# A nanobody against a Streptomyces glyoxalase-like protein

The surface covered by this nanobody, on a glyoxalase-like domain-containing protein from Streptomyces, was a stretch of β-strands bordered by loops. It mixed hydrophobic side chains with polar ones, many of them acidic. All structures and binding effects described here were computed, and none was measured.

Target sequence: MDISDDGPELAPEWRDAGHNVCGILRGHGVSAVAELFVRAGWRSDSSSWEGYEVQTRWCRVELDPLDRAETLLNGVVDPGRLDVLASLLSRFGVGFVLELYDESGGLLREVTG

Starting nanobody: QVQLVESGGGLVQAGGSLRLSCAASGFTSSSFSAHWYRQAPGKEREWVAAILGGGSSEHYADSVKGRFTISRDNAKNTVYLQMNSLKPEDTAVYYCNVIGYIGGKPGRRYWGQGTQVTVSA

Folding the sequences together gives this model.
Amino acid sequence: MDISDDGPELAPEWRDAGHNVCGILRGHGVSAVAELFVRAGWRSDSSSWEGYEVQTRWCRVELDPLDRAETLLNGVVDPGRLDVLASLLSRFGVGFVLELYDESGGLLREVTG
Amino acid sequence: QVQLVESGGGLVQAGGSLRLSCAASGFTSSSFSAHWYRQAPGKEREWVAAILGGGSSEHYADSVKGRFTISRDNAKNTVYLQMNSLKPEDTAVYYCNVIGYIGGKPGRRYWGQGTQVTVSA
């Protein structure tokens, strides 16, 4: 199922930034997760990976299917808003592990829920 | 130029083991998320395993859990898939996939060319 919707685009300061966040989401399949982001007001576009790209002004991530109830997340987030992303995922009712990296690829934070 | 080179595939009898390697070059960082996918003839590509850049989170598809182990050697920029107790249903081309960084450029998803694994009864 393709989930697409118009929403805010990633702000200019993040558009060419390297990826700095990865994670695993549990409890829902990739289409259901994309829909939850859309309901939260994020933009969604289908991707070539049989997944979705979801974004808002401070975060743009690709969501790829791992299993029926697991989704891989990779992308860019304003580092100061990682806890906002984590709170949103908690409100979605999904389990998660998020890892935030610095520019050298070193692990800065790991957040679970 | 970014390169992902898979190796270690081959023909093995059921119950046997293989170790796949995915050597990454051309990246400026040793830390990136890495994944293995597989595709059997006439079937959709399916995810097999993932390891996050921090190295502490390993995840597996139910069909391989307990038999396959993903690991990484960041000093060599190499990701491994140890496949034990192989079954004919594991026959597929195995692809590694990484998100990697080249100096000054946004991180991007890269795929290898694939390595064939054939498990005979």

Residues are numbered sequentially along each chain, without an antibody numbering scheme. At the start, the binder's CDR1 lay near target Asn74 and Gly105, CDR2 met Ile24, Glu99 and Glu110, and CDR3 reached His19 and Asp64. Each step was compared with the parent, meaning the best design up to that point.

## Step 1: S31T/I99Q

S31T/I99Q had a neutral influence on predicted binding. In CDR1, Ser31 had rested on target Gly105, whereas threonine only grazed His19, Cys22 and Tyr101. In CDR3, glutamine gave up isoleucine's contact with target His19, kept Asn74, touched Leu72 and hydrogen-bonded to Asp64. The pose shifted, apparently trading comparable contacts, and the parent was retained.

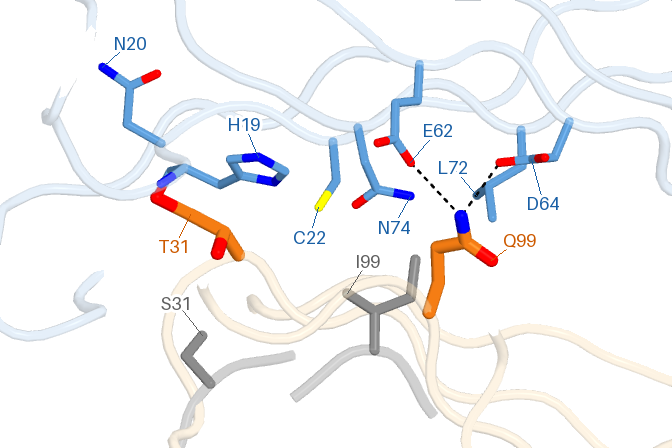
I99Q and S31T near target His19, Asp64 and Asn74, with the old binder laid onto the new pose (old side chains gray, new ones orange, target residues blue). In every panel, a dashed line is a polar contact in that particular model; the text goes by what most predictions agree on, which may be fewer bonds.

## Step 2: P106L/G107Y

The P106L/G107Y variant was predicted to bind about as tightly as the parent. Leucine lost the contact that CDR3 Pro106 had made with target Asp16. Tyrosine, replacing a glycine that brushed target Gly18 and His19, lay against Glu62 and hydrogen-bonded to Asp64. The binder moved again, and neither change was kept.

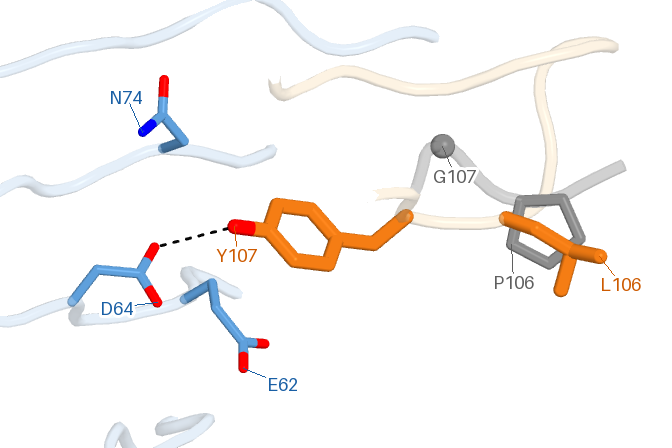
G107Y and P106L with target Glu62, Asp64 and Asn74, the old binder laid onto the new pose.

## Step 3: S33I/P106N

The S33I/P106N variant was much like the parent in computed binding. CDR1 Ser33 had hydrogen-bonded to target Asn74, and isoleucine instead made nonpolar contact with Cys22, Leu72 and Asn74. Asn106 left target Asp16 and only skimmed His19 and Arg60. The added packing may have offset the lost bond, but the parent stood.

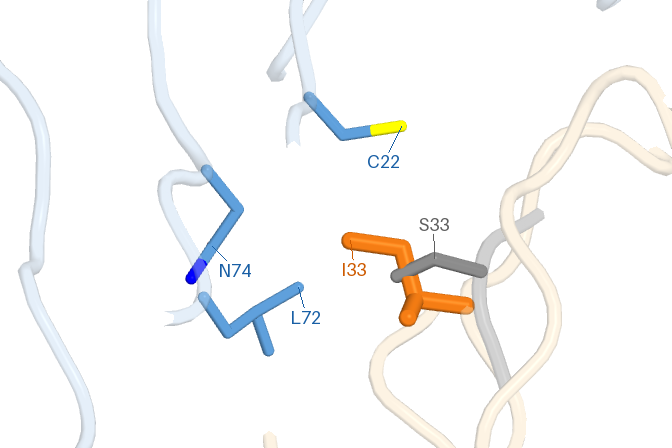
S33I with target Cys22, Leu72 and Asn74.

## Step 4: S33H/G107I

Under S33H/G107I, predicted binding was worse, and the pair was dropped. No reliable pose emerged, so the new contacts were unknown. Both changes put bulk where small residues had faced the target, at Asn74 and His19 respectively, and either could have caused crowding.

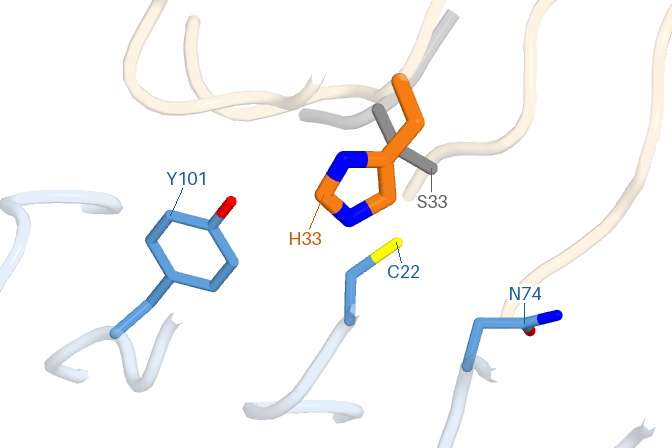
S33H with target Cys22, Asn74 and Tyr101.

## Step 5: S56P

With S56P, the modelled hold on the target was essentially unchanged. CDR2 Ser56 had hydrogen-bonded to target Glu110, while proline, lacking a hydroxyl, made no lasting contact. That bond therefore seemed dispensable, although serine stayed.

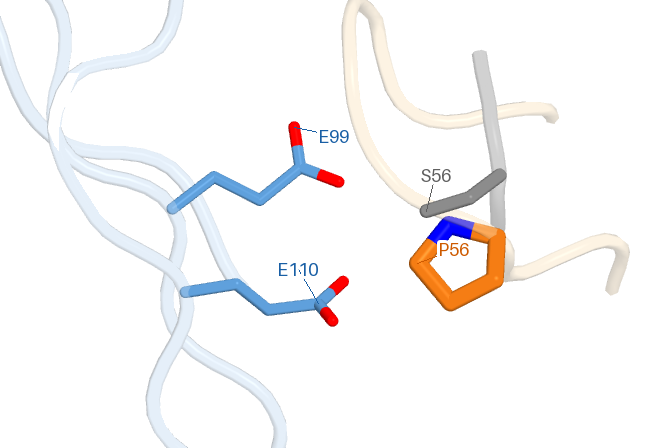
S56P with target Glu99 and Glu110.

## Step 6: S57N/I99W

S57N/I99W strongly favored predicted binding, and the variant became the parent. CDR2 Ser57 had scarcely reached target Val97; asparagine rested on it and hydrogen-bonded to Glu99 and Glu110. Trp99 kept isoleucine's contacts with target His19 and Asn74 and added Glu62, plausibly because its broad ring covered more surface.

Elsewhere, the binder's Gly107 backbone gained a bond to target His19, Ser56 lost its bond, and two close pairings of acidic residues disappeared. The gain could not be assigned to either change alone.

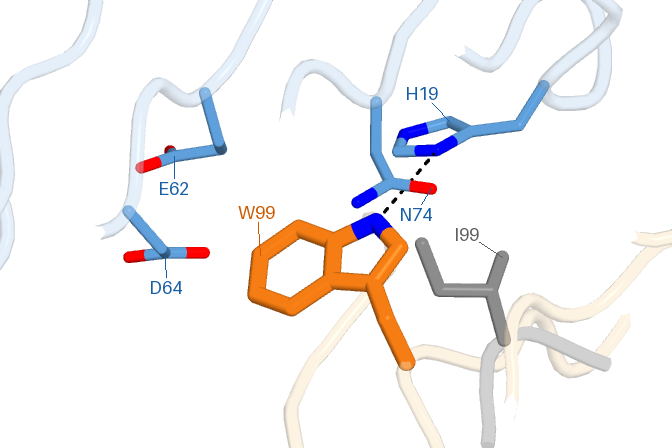
I99W with target His19, Glu62, Asp64 and Asn74.

## Step 7: L52R/G54P

The L52R/G54P variant was predicted to bind far less tightly than the parent and was discarded. In CDR2, Leu52 had covered target Cys22, Gly23, Ile24 and Glu99, and the Gly54 backbone had bonded to Glu99. The variant had no dependable pose. Arginine brought charge to a largely nonpolar patch and proline removed a backbone NH, so either could have been responsible.

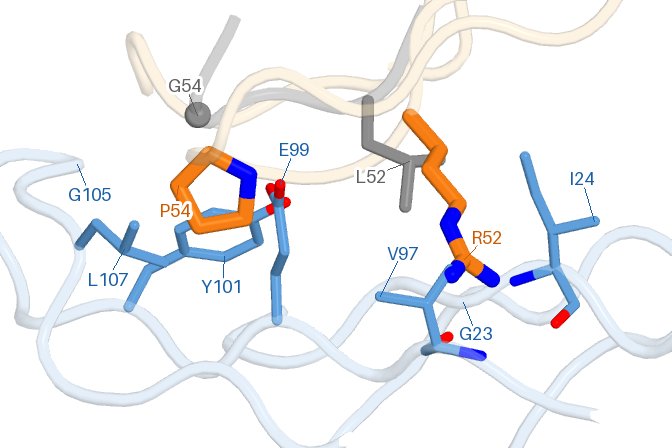
L52R and G54P laid onto the earlier design's pose, near target Ile24, Val97 and Glu99.

## Step 8: G54Y

The G54Y variant was a weaker binder than the parent in the prediction, so glycine remained. Tyrosine preserved the backbone bond to target Glu99 and added contact with Leu107, so the contacts did not explain the loss. The loop may have needed a backbone shape that glycine adopts most easily.

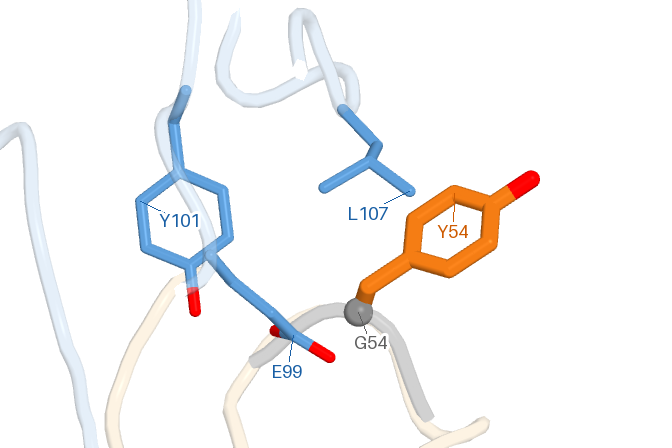
G54Y with target Glu99, Tyr101 and Leu107.

## Step 9: G53Y/G107Y

Under G53Y/G107Y, computed binding was worse, and both glycines were retained. At CDR2 position 53, a backbone bond to target Tyr101 gave way to one with Glu99, and the ring lay on Tyr101 and Gly105. Tyr107 exchanged glycine's backbone bond to target His19 for packing there and a bond to Asn74.

Meanwhile, binder His59 lost target Glu70, and binder Asp62 came close to the like-charged Asp67. The rings may have disturbed the wider fit.

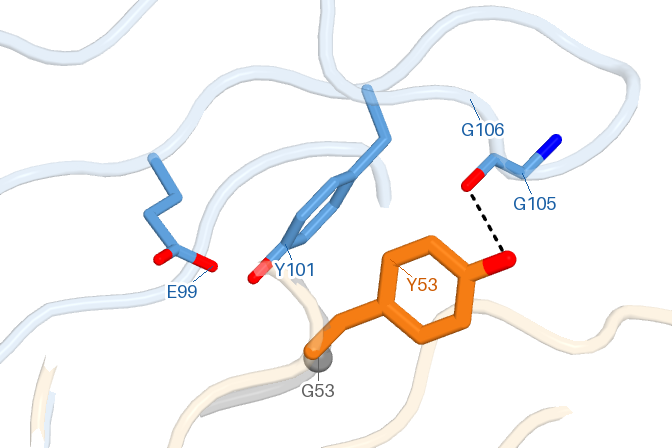
G53Y with target Glu99, Tyr101, Gly105 and Gly106.

## Step 10: R109F

With R109F, the predicted hold on the target tightened, and the change was carried forward. CDR3 Arg109 had formed a salt bridge with target Asp64. Phenylalanine still lay against Asp64 and also reached Leu72. Exposed salt bridges compete with water, so covering a hydrophobic leucine was probably worth more.

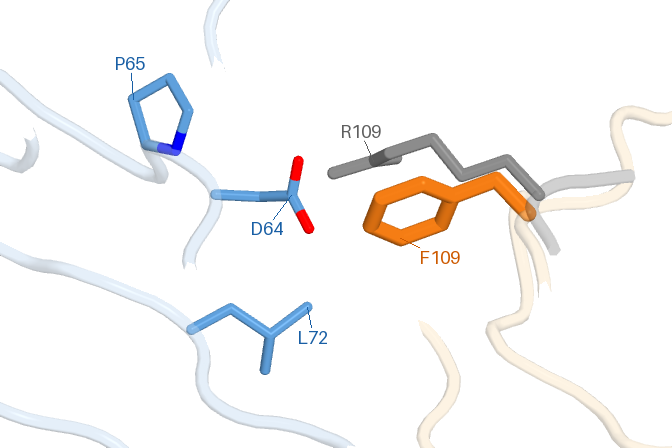
R109F with target Asp64, Pro65 and Leu72.

## Step 11: S29I

S29I had little influence on predicted binding and was not adopted. CDR1 Ser29 had only grazed the target's Glu103–Gly105 loop, and isoleucine found no stable partner. Small rearrangements seemed to cancel: binder Ser30 gained a bond to target Gly105, for example, while Phe109 lost Leu72.

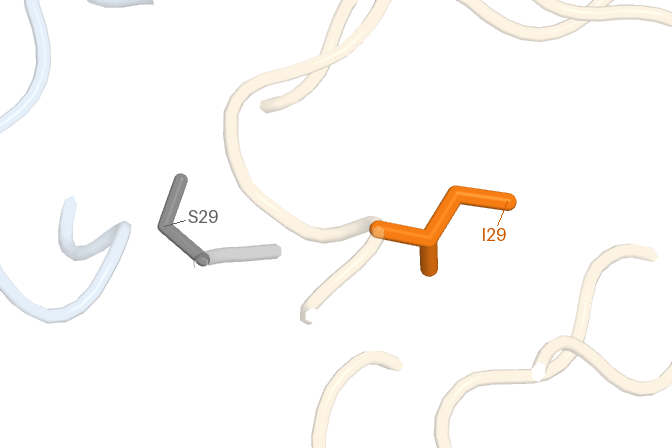
S29I, with the old binder laid onto the new pose and no target residue close enough to draw.

## Step 12: W99L/Y101R

The W99L/Y101R variant was expected to bind about as tightly as the parent, which was kept. Leu99 held target Asn74 but lost tryptophan's contact with His19. At CDR3 position 101, tyrosine had lain on target Gly18 and His19, whereas arginine bonded to the Glu103 backbone. Either the rings were dispensable here or the new bond compensated.

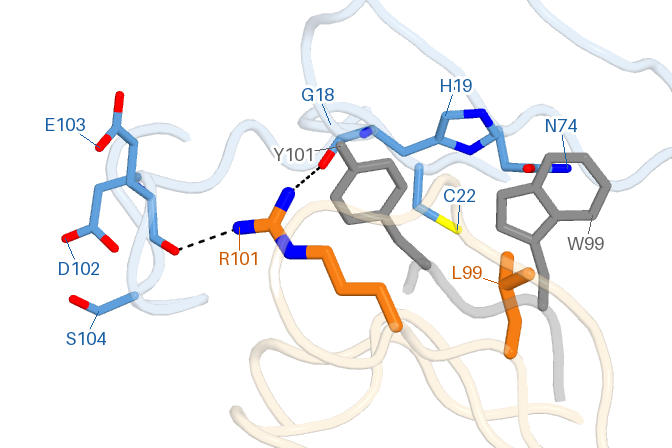
W99L and Y101R with target Gly18, His19, Asn74 and Glu103.

## Step 13: S33L

The S33L variant was a far weaker binder than the parent in the model, and serine stayed. Leucine touched target Cys22 and Leu72 but gave up the hydrogen bond to Asn74. Isoleucine had also lost that bond and been tolerated, though in another parent and alongside P106N. Side-chain shape, or the room left with Trp99 present, may thus have mattered.

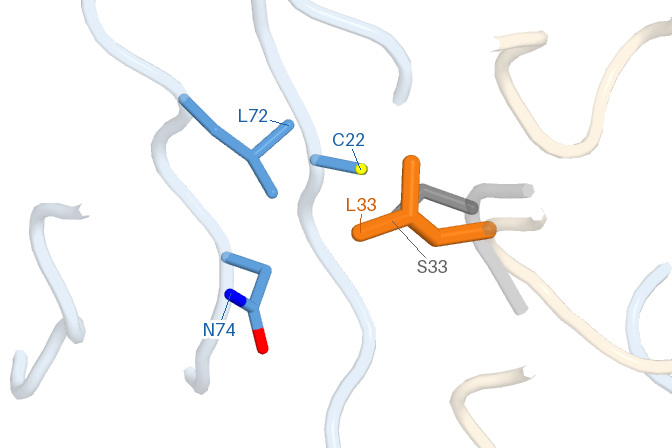
S33L with target Cys22, Leu72 and Asn74.

## Step 14: L52T/G53F

Under L52T/G53F, predicted binding was much worse, and the pair was rejected. No trustworthy pose was obtained. Threonine offered less hydrophobic surface than leucine for the patch around target Ile24, while phenylalanine added bulk where glycine's backbone had bonded to Glu99 and Tyr101. Their effects could not be separated.

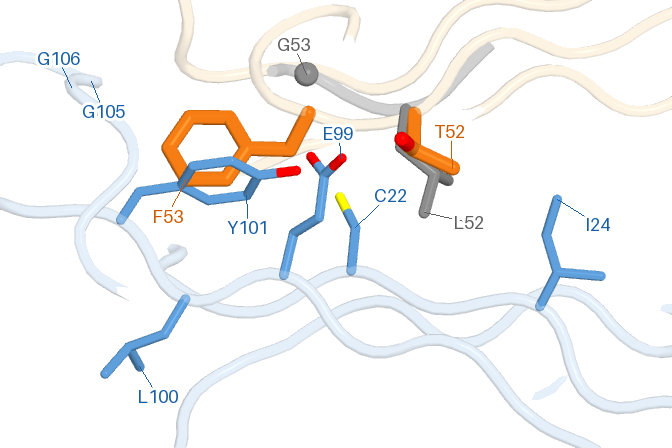
L52T and G53F laid onto the earlier design's pose, near target Ile24, Glu99 and Tyr101.

## Step 15: P106G

With P106G, the computed hold on the target tightened, giving a new parent. Pro106 had no persistent contact by then, and glycine merely brushed target Gly18 and His19. However, the pose shifted, and binder Thr28 and Ser29 bonded to the backbone of target Ser104 and Gly105. Binder His35 left target Leu72, and Leu52 left Cys22 and Gly23. A more flexible CDR3 may have let the whole binder settle differently.

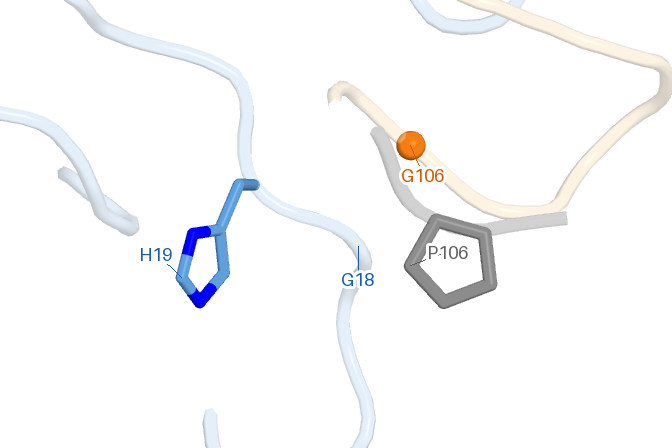
P106G with target Gly18 and His19, the old binder laid onto the new pose.

## Step 16: S33K

S33K strongly disfavored predicted binding and was not kept. Ser33 now only lightly touched target Cys22, Glu99 and Tyr101, yet the lysine variant gave no credible pose. Despite the nearby acid, there was probably too little room for a long, charged side chain.

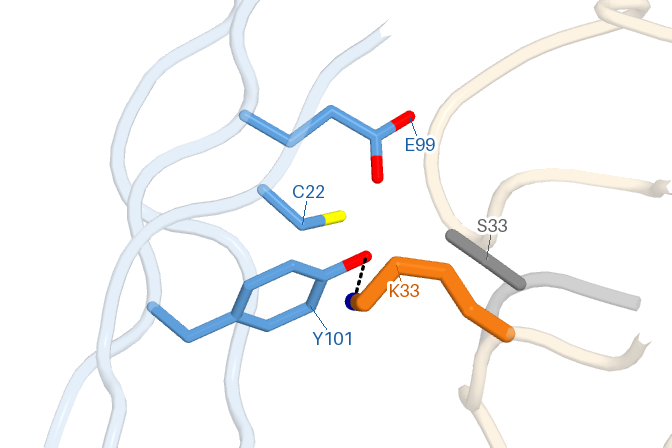
S33K with target Cys22, Glu99 and Tyr101.

## Step 17: L52I

The L52I variant was predicted to bind far less tightly than the parent, so leucine remained. Isoleucine kept target Ile24 and Glu99 but lost Val97. Binder Gly54 also lost its bond to Glu99, and framework Trp47 left Glu70. The two isomers are similarly hydrophobic, which suggested that branching next to the backbone spoiled the fit.

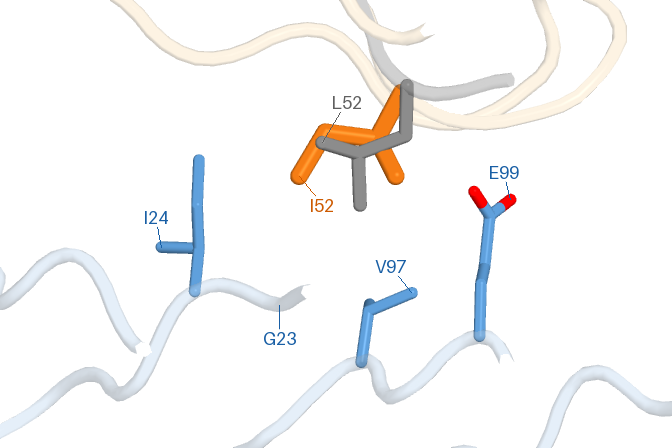
L52I with target Gly23, Ile24, Val97 and Glu99.

## Step 18: N57S/Y101F

The N57S/Y101F variant was a stronger predicted binder than the parent, and both changes were kept. The restored Ser57 stayed on target Val97 and gave up asparagine's bond to Glu110, which binder Ser56 took over. Phe101 lost tyrosine's bond to the target His19 backbone, kept target Tyr101 and Gly105, and added Ser104. Binder Ser31 gained a backbone bond to target Tyr101. The ring may have seated better without its hydroxyl, but neither change was tested alone.

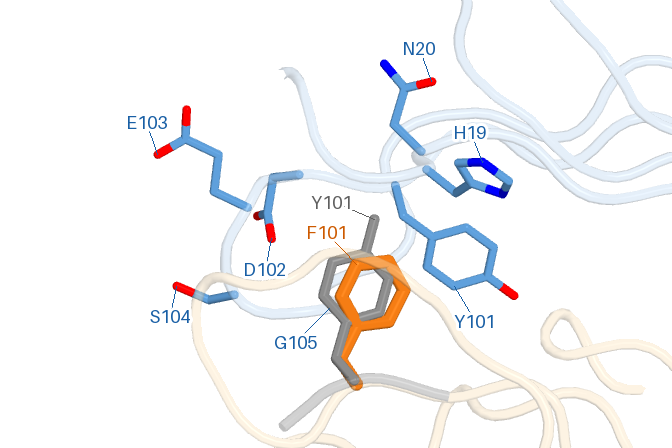
Y101F with target His19, Tyr101, Ser104 and Gly105.

## The final design

The design from step 18 was the best overall. It differed from the start by I99W/Y101F/P106G/R109F, all in CDR3, and was predicted to bind far better, with a confidently modelled interface.

Final nanobody: QVQLVESGGGLVQAGGSLRLSCAASGFTSSSFSAHWYRQAPGKEREWVAAILGGGSSEHYADSVKGRFTISRDNAKNTVYLQMNSLKPEDTAVYYCNVWGFIGGKGGRFYWGQGTQVTVSA

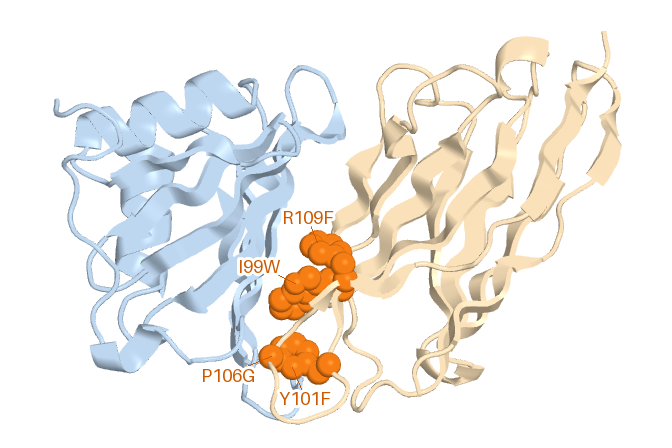
The whole final complex, with the target pale blue, the binder pale orange and the side chains that differ from the start as orange spheres.

## What this target wants from a binder

The predictions favored a CDR2 with leucine at 52, fitted against target Ile24, Val97 and Glu99, followed by glycines at 53 and 54 whose backbones bonded to Glu99. Binder Thr28, Ser29 and Ser31 added hydrogen bonds around the target's Tyr101–Gly105 loop, and framework Trp47 covered Leu66, Asp67 and Glu70.

In CDR3, they favored aromatic side chains and a flexible loop. Binder Trp99 spanned target His19, Val21, Cys22, Asn74 and Tyr101, Phe101 lay on Tyr101, Ser104 and Gly105, and Phe109 covered Leu72 and Asn74. Gly107 bonded backbone to backbone with target His19. Of the CDR3 changes, only phenylalanine at 109 and glycine at 106 improved predicted binding as single changes.

The predictions argued against replacing binder Leu52, even with isoleucine, against adding bulk at 53 or 54, and against leucine or lysine at 33, where serine was the safest choice. Although the surface was acidic, close shape fit appeared to count for more than positive charge.